A nanobody against a CHRD domain, substitution by substitution

A lysine reaches out from a loop of our target, a CHRD domain-containing protein from a Chitinophagaceae bacterium. Around it lie strands bearing valine and isoleucine, and a scattering of other charged side chains. Facing this surface is our binder, a nanobody of 117 residues. Every structure and every effect on binding here comes from a prediction model, so these are presumably reasonable guesses and not measurements.

The target sequence is: MSSRLFTPFNIFKSGVIRVLAFASISLSMATGCSKDDQLTLRNEEFPITAVAGSGVSGTVFIAENLDSTFTITVKLNSTVKDTVHIMNIYNSGQSGNADISVKLVDIIGTGSAAIGETKNITQIIQNTGNYESVNYDEVLRNSKTLKVFYSKNQPDSLIAMATVGR

The starting nanobody is: QVQLQESGGGLVQAGGSLRLSCAASGSISSLYYTGWYRQAPGKQRELVAVITEDQIYIADSVKGRFTISRDNAKNTVYLQMDSLRPEDTAVYYCNATYVGGIYPDYWGQGTQVTVSS

Predicted structure:
Amino acid sequence: MSSRLFTPFNIFKSGVIRVLAFASISLSMATGCSKDDQLTLRNEEFPITAVAGSGVSGTVFIAENLDSTFTITVKLNSTVKDTVHIMNIYNSGQSGNADISVKLVDIIGTGSAAIGETKNITQIIQNTGNYESVNYDEVLRNSKTLKVFYSKNQPDSLIAMATVGR
Amino acid sequence: QVQLQESGGGLVQAGGSLRLSCAASGSISSLYYTGWYRQAPGKQRELVAVITEDQIYIADSVKGRFTISRDNAKNTVYLQMDSLRPEDTAVYYCNATYVGGIYPDYWGQGTQVTVSS
Repeated sequence: MSSRLFTPFNIFKSGVIRVLAFASISLSMATGCSKDDQLTLRNEEFPITAVAGSGVSGTVFIAENLDSTFTITVKLNSTVKDTVHIMNIYNSGQSGNADISVKLVDIIGTGSAAIGETKNITQIIQNTGNYESVNYDEVLRNSKTLKVFYSKNQPDSLIAMATVGR
Repeated sequence: QVQLQESGGGLVQAGGSLRLSCAASGSISSLYYTGWYRQAPGKQRELVAVITEDQIYIADSVKGRFTISRDNAKNTVYLQMDSLRPEDTAVYYCNATYVGGIYPDYWGQGTQVTVSS
């Protein structure tokens, strides 16, 4: 049970990121229109549907962080034992390597439910192949496809997918 | 770019031991997911062991005989293989997966392990 995440803080520990995090203090605010000012962080979730009778399904959560980065969390209701599920979000429903928008953390398949969190995302890959700094609103602006594959040793075998964004 | 180099393979008699090393070099920033795979002739590559910051997974076929460990100061992951059997004969590959986004998986070139009966 439970794939453990990563702590990729080395990538995201730059002082530049900390400075940009304070820019996020300027921030989404919810005034209760009639009540009080609150800092409100947004999230959305999308269903992950099994493909080809794999039995692997779940939910993907996309959440805004205080520092204007975002986190993508995949919860799988089940996994395939002795595998490492690779997961990517692809631009416009494509599946080629050139179409990968976000590479997500892998999930160790133990046969049980598992969670994979890809934290503090600041960049995505555009359709042009260029890297772009993005935020929560931008990652959701266009419909994309999340795909879950059987394992690194069979990286072309799709077992689950989701449509994310608008 | 990260490059992975496996070492420690060779010929060993059944019941013997080997220790494989996977050393990472290059522009290393956050390799949080490192694993060992193996591929016997005519078979698909299969998972052997994985180590992350907070998890170790050993495949059932080698559980109790193989262990995985990491030396962060040397950027090296080890696979200790004990009680080796002829069916452990394979090319062993190191794999590292990068978390947080845009970097691809990294694979080593492989090291041969041959277990004679």

We number each chain sequentially, without an antibody numbering scheme. That lysine is the target's K152, and at the start the nanobody surrounds it with Y33, Y37, N95, T97, D105 and W107. To one side, the nanobody's CDR2 lies over target I108 and D82. To the other, its CDR3 reaches target I125 and Y131. Each variant is built on the running best and compared with it, and substitutions always refer to the nanobody.

We begin in CDR2 with D54G+Q55R, which is predicted to be severely damaging. In the starting design, D54 only grazes target L5, while Q55 rests against target I108. After the change, the model cannot place the nanobody with confidence, so there are no new contacts to inspect. Glycine may loosen the loop, or arginine may be a poor neighbour for isoleucine, but we cannot separate the two effects.

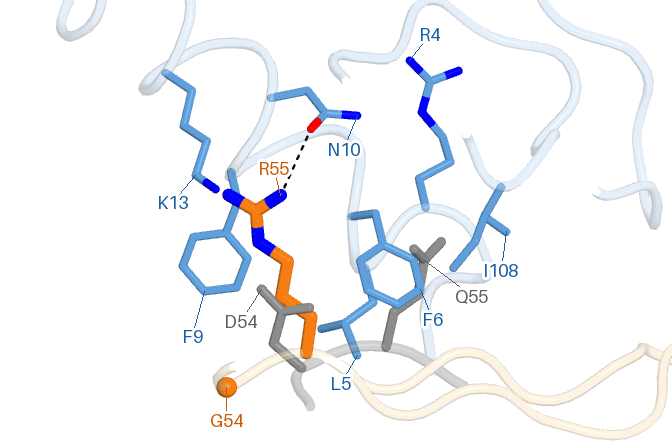
D54G+Q55R is shown with target residues including L5 and I108, with old side chains in gray, new ones in orange and the target in blue. Each close-up shows one of several predicted models, with close polar atoms joined by dashes; the description keeps to bonds found in a majority of the models.

With N95Y, at the base of CDR3, predicted binding is far weaker. The asparagine lies against target K152 and hydrogen-bonds to it, whereas the tyrosine leaves no reliable pose. A plausible reading is that a short polar side chain fits beside the lysine and a large ring disturbs the arrangement. The starting design remains the running best.

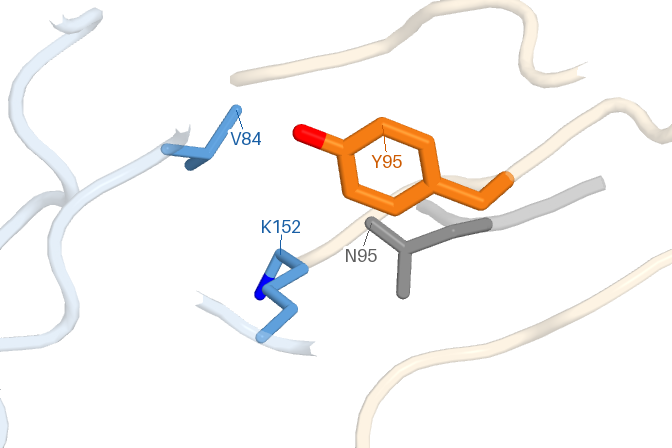
N95Y is shown with target V84 and K152.

Further along CDR3, G101V is predicted to bind better. Glycine, having no side chain, scarcely reaches target K103. Valine settles against target Q123, I124 and Y131, the nanobody shifts, and its framework residue R45 gains a further hydrogen bond to target N153. A small greasy side chain probably makes use of surface that glycine leaves uncovered, though it may also stiffen the loop. We carry G101V forward.

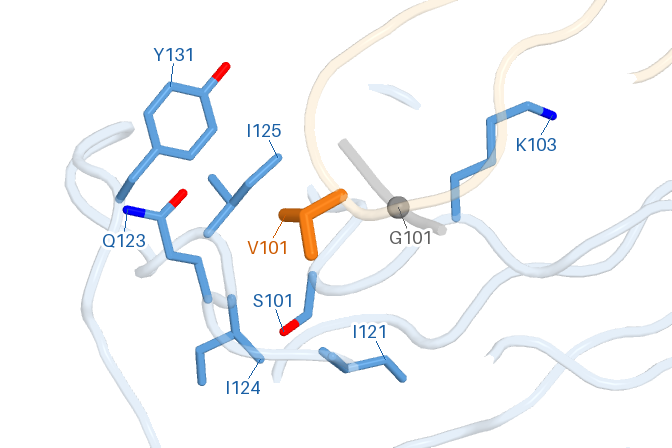
G101V is shown with target K103, Q123, I124, I125 and Y131 among the surrounding residues.

Back in CDR2, Y57V makes the nanobody much less likely to bind, by the model. The tyrosine hydrogen-bonds to both the side chain and the backbone of target D82, and lies against that residue, I108 and T110. With valine, no convincing complex emerges. Valine is short and has no hydroxyl, so it presumably can neither span this patch nor serve its polar groups. We keep the tyrosine.

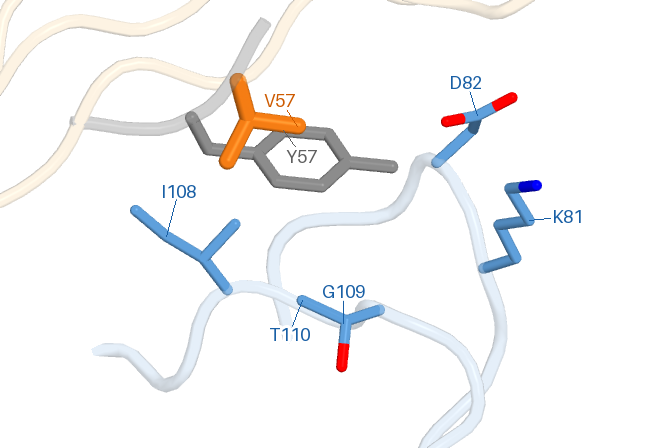
Y57V is shown with target K81, D82, I108, G109 and T110.

The pair Y33T+E53D, in CDR1 and CDR2, is predicted to be advantageous. In the running best, Y33 no longer has a steady partner, but threonine in its place touches target D106 and hydrogen-bonds to it. Position 53 makes no lasting contact as either acid. Elsewhere, nanobody V50 picks up target V84 and T52 picks up I108, while Y57 trades its bond to the D82 backbone for one to K81. Nanobody D60 also moves clear of the like charge on D82. A hydroxyl meeting a carboxylate is an attractive explanation, but neither substitution is tested alone. Both join the running best.

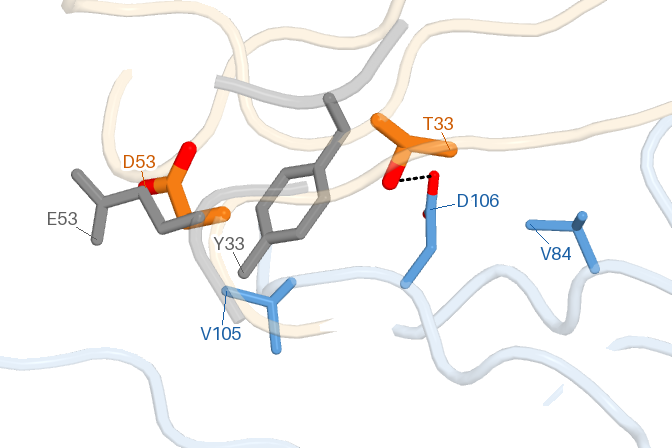
Y33T+E53D is shown with target V84, V105 and D106.

For Y32D+T97S, in CDR1 and CDR3, predicted binding is stronger. Aspartate at 32 keeps the tyrosine's contact with target V105 and adds a hydrogen bond to the backbone of D106, although this puts two negative charges close together. Serine at 97 keeps the threonine's hydrogen bond to D106, but gives up its packing there and its bond to target K152. The pose shifts, parting nanobody L47 from V84 and T52 from I108. With so much lost, the contacts do not clearly explain the gain. We carry both substitutions forward.

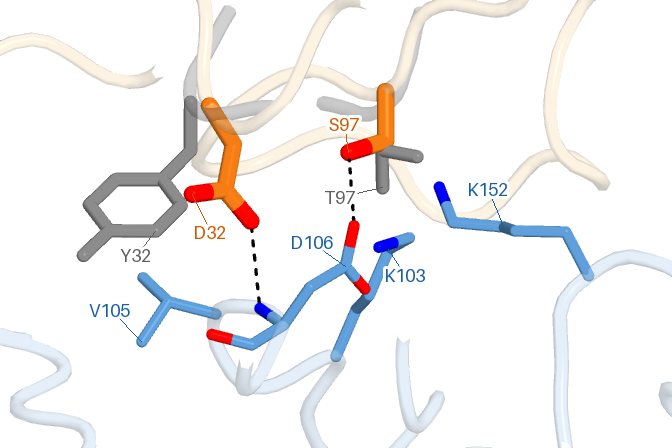
Y32D+T97S is shown with target K103, V105, D106 and K152.

N95Y returns on this new background and is predicted to bind far worse. This time there is a pose to examine. The ring leans on target K152, but the asparagine's hydrogen bond is gone. The nanobody also moves, and its R45 loses packing and a hydrogen bond with target N153. On both backgrounds, then, bulk seems a poor exchange for a compact polar partner to the lysine. N95 stays.

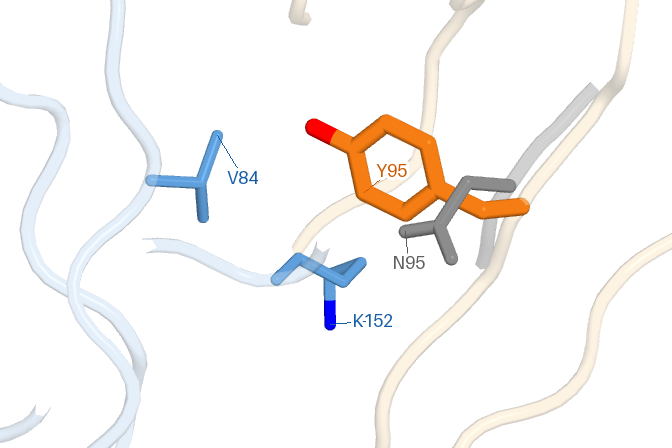
N95Y is shown on the updated nanobody with target V84 and K152.

Next comes D54V+S97Y, and the predicted damage is large. Position 54 has no steady hold on the target before or after. At 97, the serine's hydrogen bond to target D106 gives way to a ring lying against I86, K103 and K152. Meanwhile nanobody R45 loses its packing with N153, and Y57 its bond to K81. Suspicion falls on the tyrosine, which sits in the interface, but this pair alone cannot settle the matter. Neither substitution is kept.

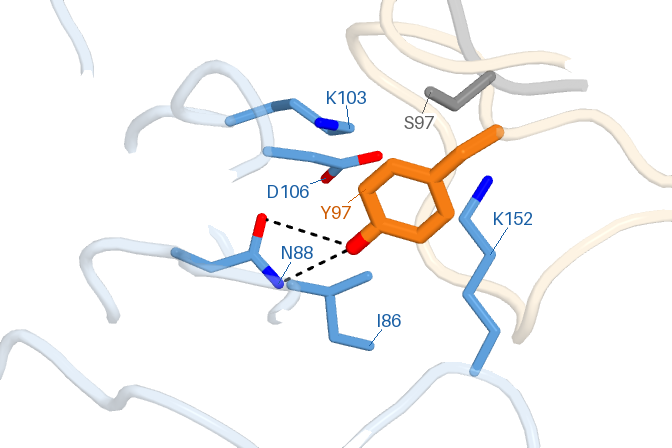
S97Y is shown with target I86, N88, K103, D106 and K152.

With V50D+S97Q, the model finds the nanobody less likely to bind. V50, in CDR2, covers target V84 and I108. Aspartate abandons that hydrophobic patch and forms a salt bridge with K152, while also approaching the like charge of D106. Glutamine at 97 touches and hydrogen-bonds to target K103 instead of D106. As the pose shifts, nanobody L47 gains contacts, but D32 leaves V105 and D106. Either substitution could be responsible, and the new salt bridge is not enough to compensate. The running best stands.

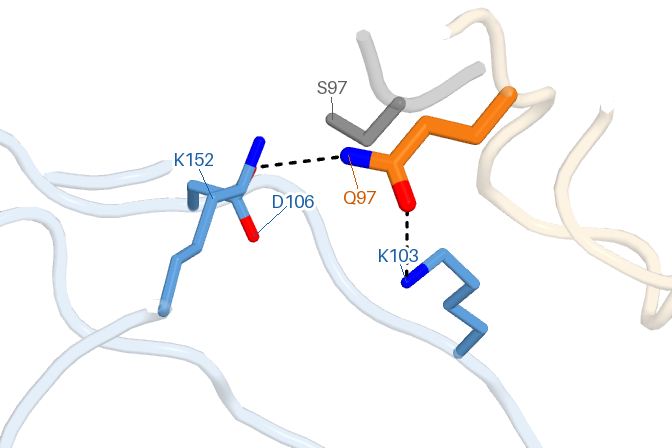
S97Q is shown with target K103, D106 and K152.

S97Y+I102N, both in CDR3, gives much weaker predicted binding. Here the tyrosine lies against target K103 and D106 and bonds to the D106 backbone, replacing the serine's hydrogen bond. Asparagine at 102 still touches target I100 and I125, as isoleucine does. The losses appear elsewhere: nanobody D32 loses its backbone bond to D106, T33 its packing there, and V50 its contact with V84. The ring may be crowding out its neighbours. We set this pair aside.

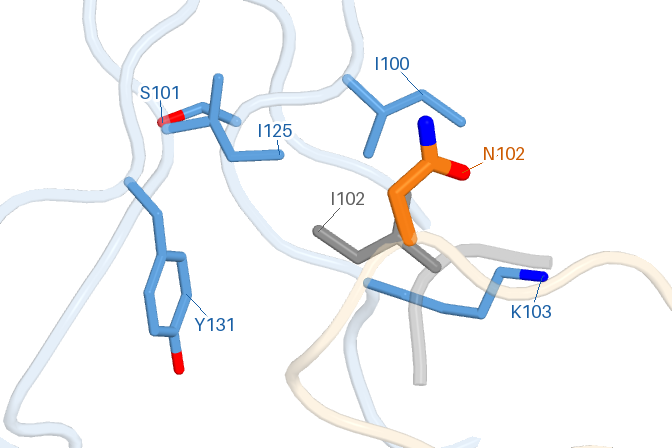
I102N is shown with target I100, S101, K103, I125 and Y131.

D54V on its own is predicted to be tolerated, with no real change. Neither aspartate nor valine keeps contact with the target at this CDR2 position. That points to S97Y as the main cause of the loss when the two are combined. With nothing gained, the running best keeps D54.

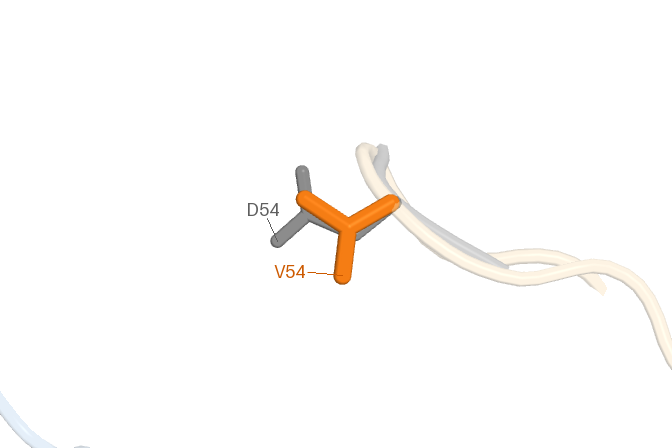
D54V is shown with no target residue near enough to be drawn.

D105F, toward the end of CDR3, leaves predicted binding about the same. The aspartate touches target K152 and forms a salt bridge with it, but sits near the negative D106. Phenylalanine removes both attraction and repulsion, and lies against I86, K152 and P155. Nanobody S97 also gains a hydrogen bond to K152, while D32 and T33 add some packing. The exchanges seem to balance, suggesting that this salt bridge is replaceable. We stay with D105.

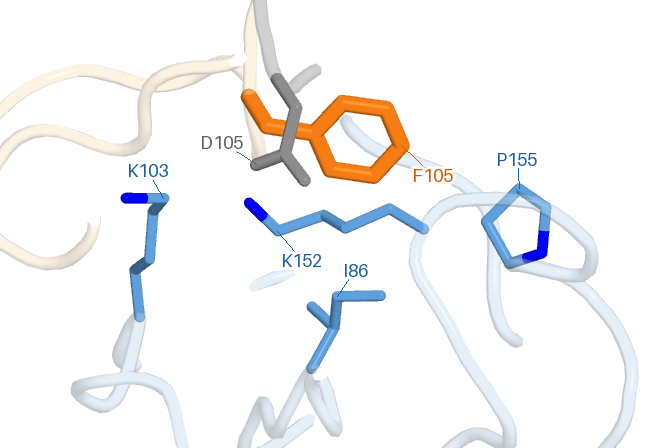
D105F is shown with target I86, K103, K152 and P155.

The CDR3 pair S97Y+V99A is predicted to bind much worse. Locally it looks well connected. The tyrosine touches target K103, V105 and D106, and bonds to both the side chain and backbone of D106. Alanine rests on V105, which the valine only brushes. But the pose shifts, and although nanobody G100 gains a backbone bond with K103, both D32 and T33 lose their hydrogen bonds to D106. V99A is not tested alone, yet every variant with tyrosine at 97 suffers heavily, which suggests the ring is too large here. The running best is unchanged.

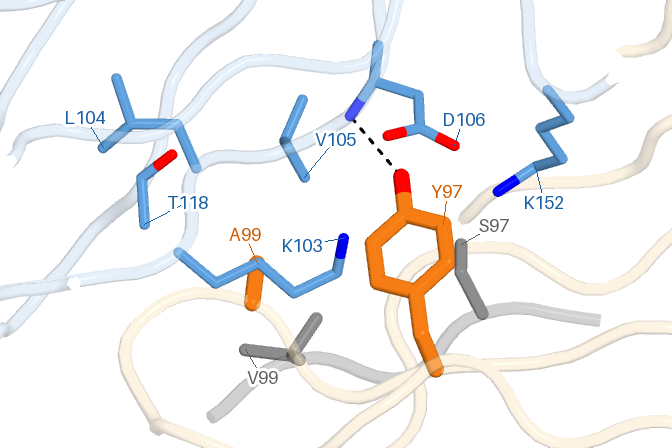
S97Y+V99A is shown with target residues including K103, V105, D106 and K152.

Taken alone, I102N is predicted to bind about as well as the running best. The isoleucine's contacts with target I100 and I125 disappear, and asparagine finds no steady partner. The loop appears to compensate, with nanobody V101 resting on I124 and I125 and G100 bonding backbone to backbone with K103. This again implicates S97Y in the earlier pair. We retain I102.

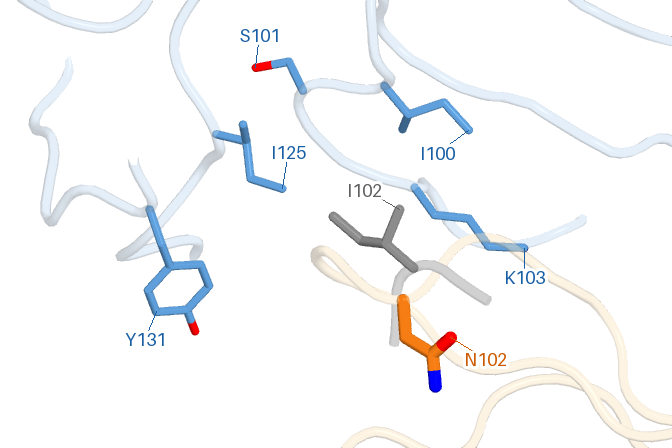
I102N is shown as a single substitution with target I100, S101, K103, I125 and Y131.

With Y57N in CDR2, predicted binding is weaker. Asparagine preserves a hydrogen bond to target D82 and contact with I108, but loses the tyrosine's bond to K81 and its packing on D82 and T110. Elsewhere, nanobody Q44 gains a bond to target Q154, R45 loses one to N153, and D60 nears the like charge of D82. The loss is milder than with valine, though on a different background. Polarity seems to do part of the job, with the ring supplying reach and surface. Y57 stays.

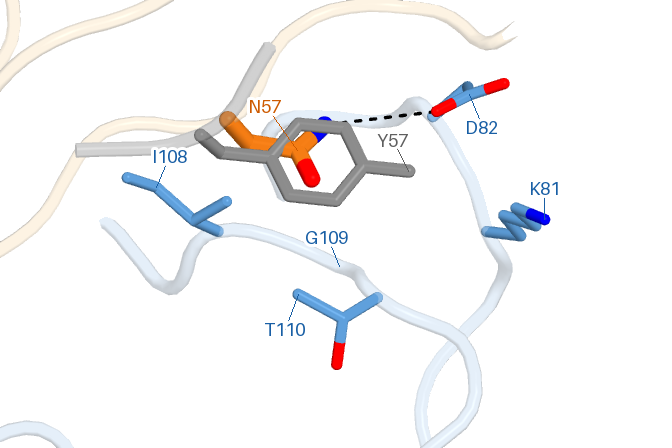
Y57N is shown with target K81, D82, I108, G109 and T110.

The overall best is therefore the starting nanobody with Y32D+Y33T+E53D+T97S+G101V. It is predicted to bind far better than the start, and the model is confident in its interface. V101 has no steady target contact in this complex, so its original packing may not be the whole reason it helps.

The final sequence is: QVQLQESGGGLVQAGGSLRLSCAASGSISSLDTTGWYRQAPGKQRELVAVITDDQIYIADSVKGRFTISRDNAKNTVYLQMDSLRPEDTAVYYCNASYVGVIYPDYWGQGTQVTVSS

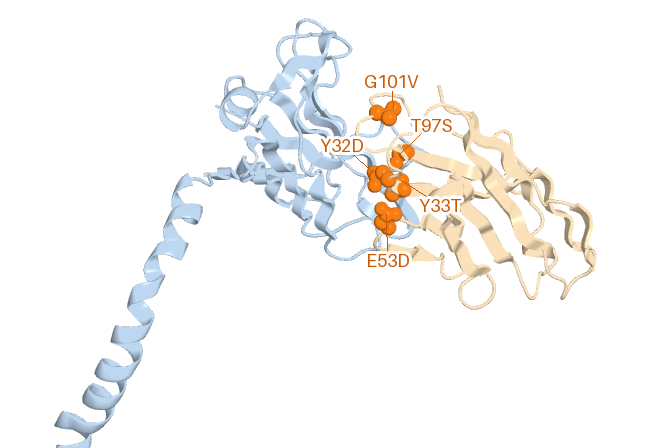
The whole final complex is shown with the target in pale blue, the nanobody in pale orange and the side chains that differ from the start as orange spheres.

So what does this target want from a binder? The predictions favor compact polar side chains around its K152 and D106. Asparagine at nanobody position 95 bonds to the lysine, serine at 97 to the aspartate, and threonine at 33 to both, while D32 reaches the D106 backbone. Framework residues Y37 and W107 flank the lysine, and R45 holds the neighbouring N153. Over target K81, D82, I108 and T110, the predictions favor tyrosine at 57, which offers a ring and a hydroxyl together. They also favor valine over glycine at 101, and the best design keeps hydrophobic V50 over target V84 and I108.

Positions 54, 102 and 105 look more forgiving, at least for the single substitutions tried. The predictions argue against tyrosine at 95 or 97, smaller side chains at 57, and the pairs D54G+Q55R and V50D+S97Q. Above all, they favor side chains that make their own contacts while leaving their neighbours' hydrogen bonds in place.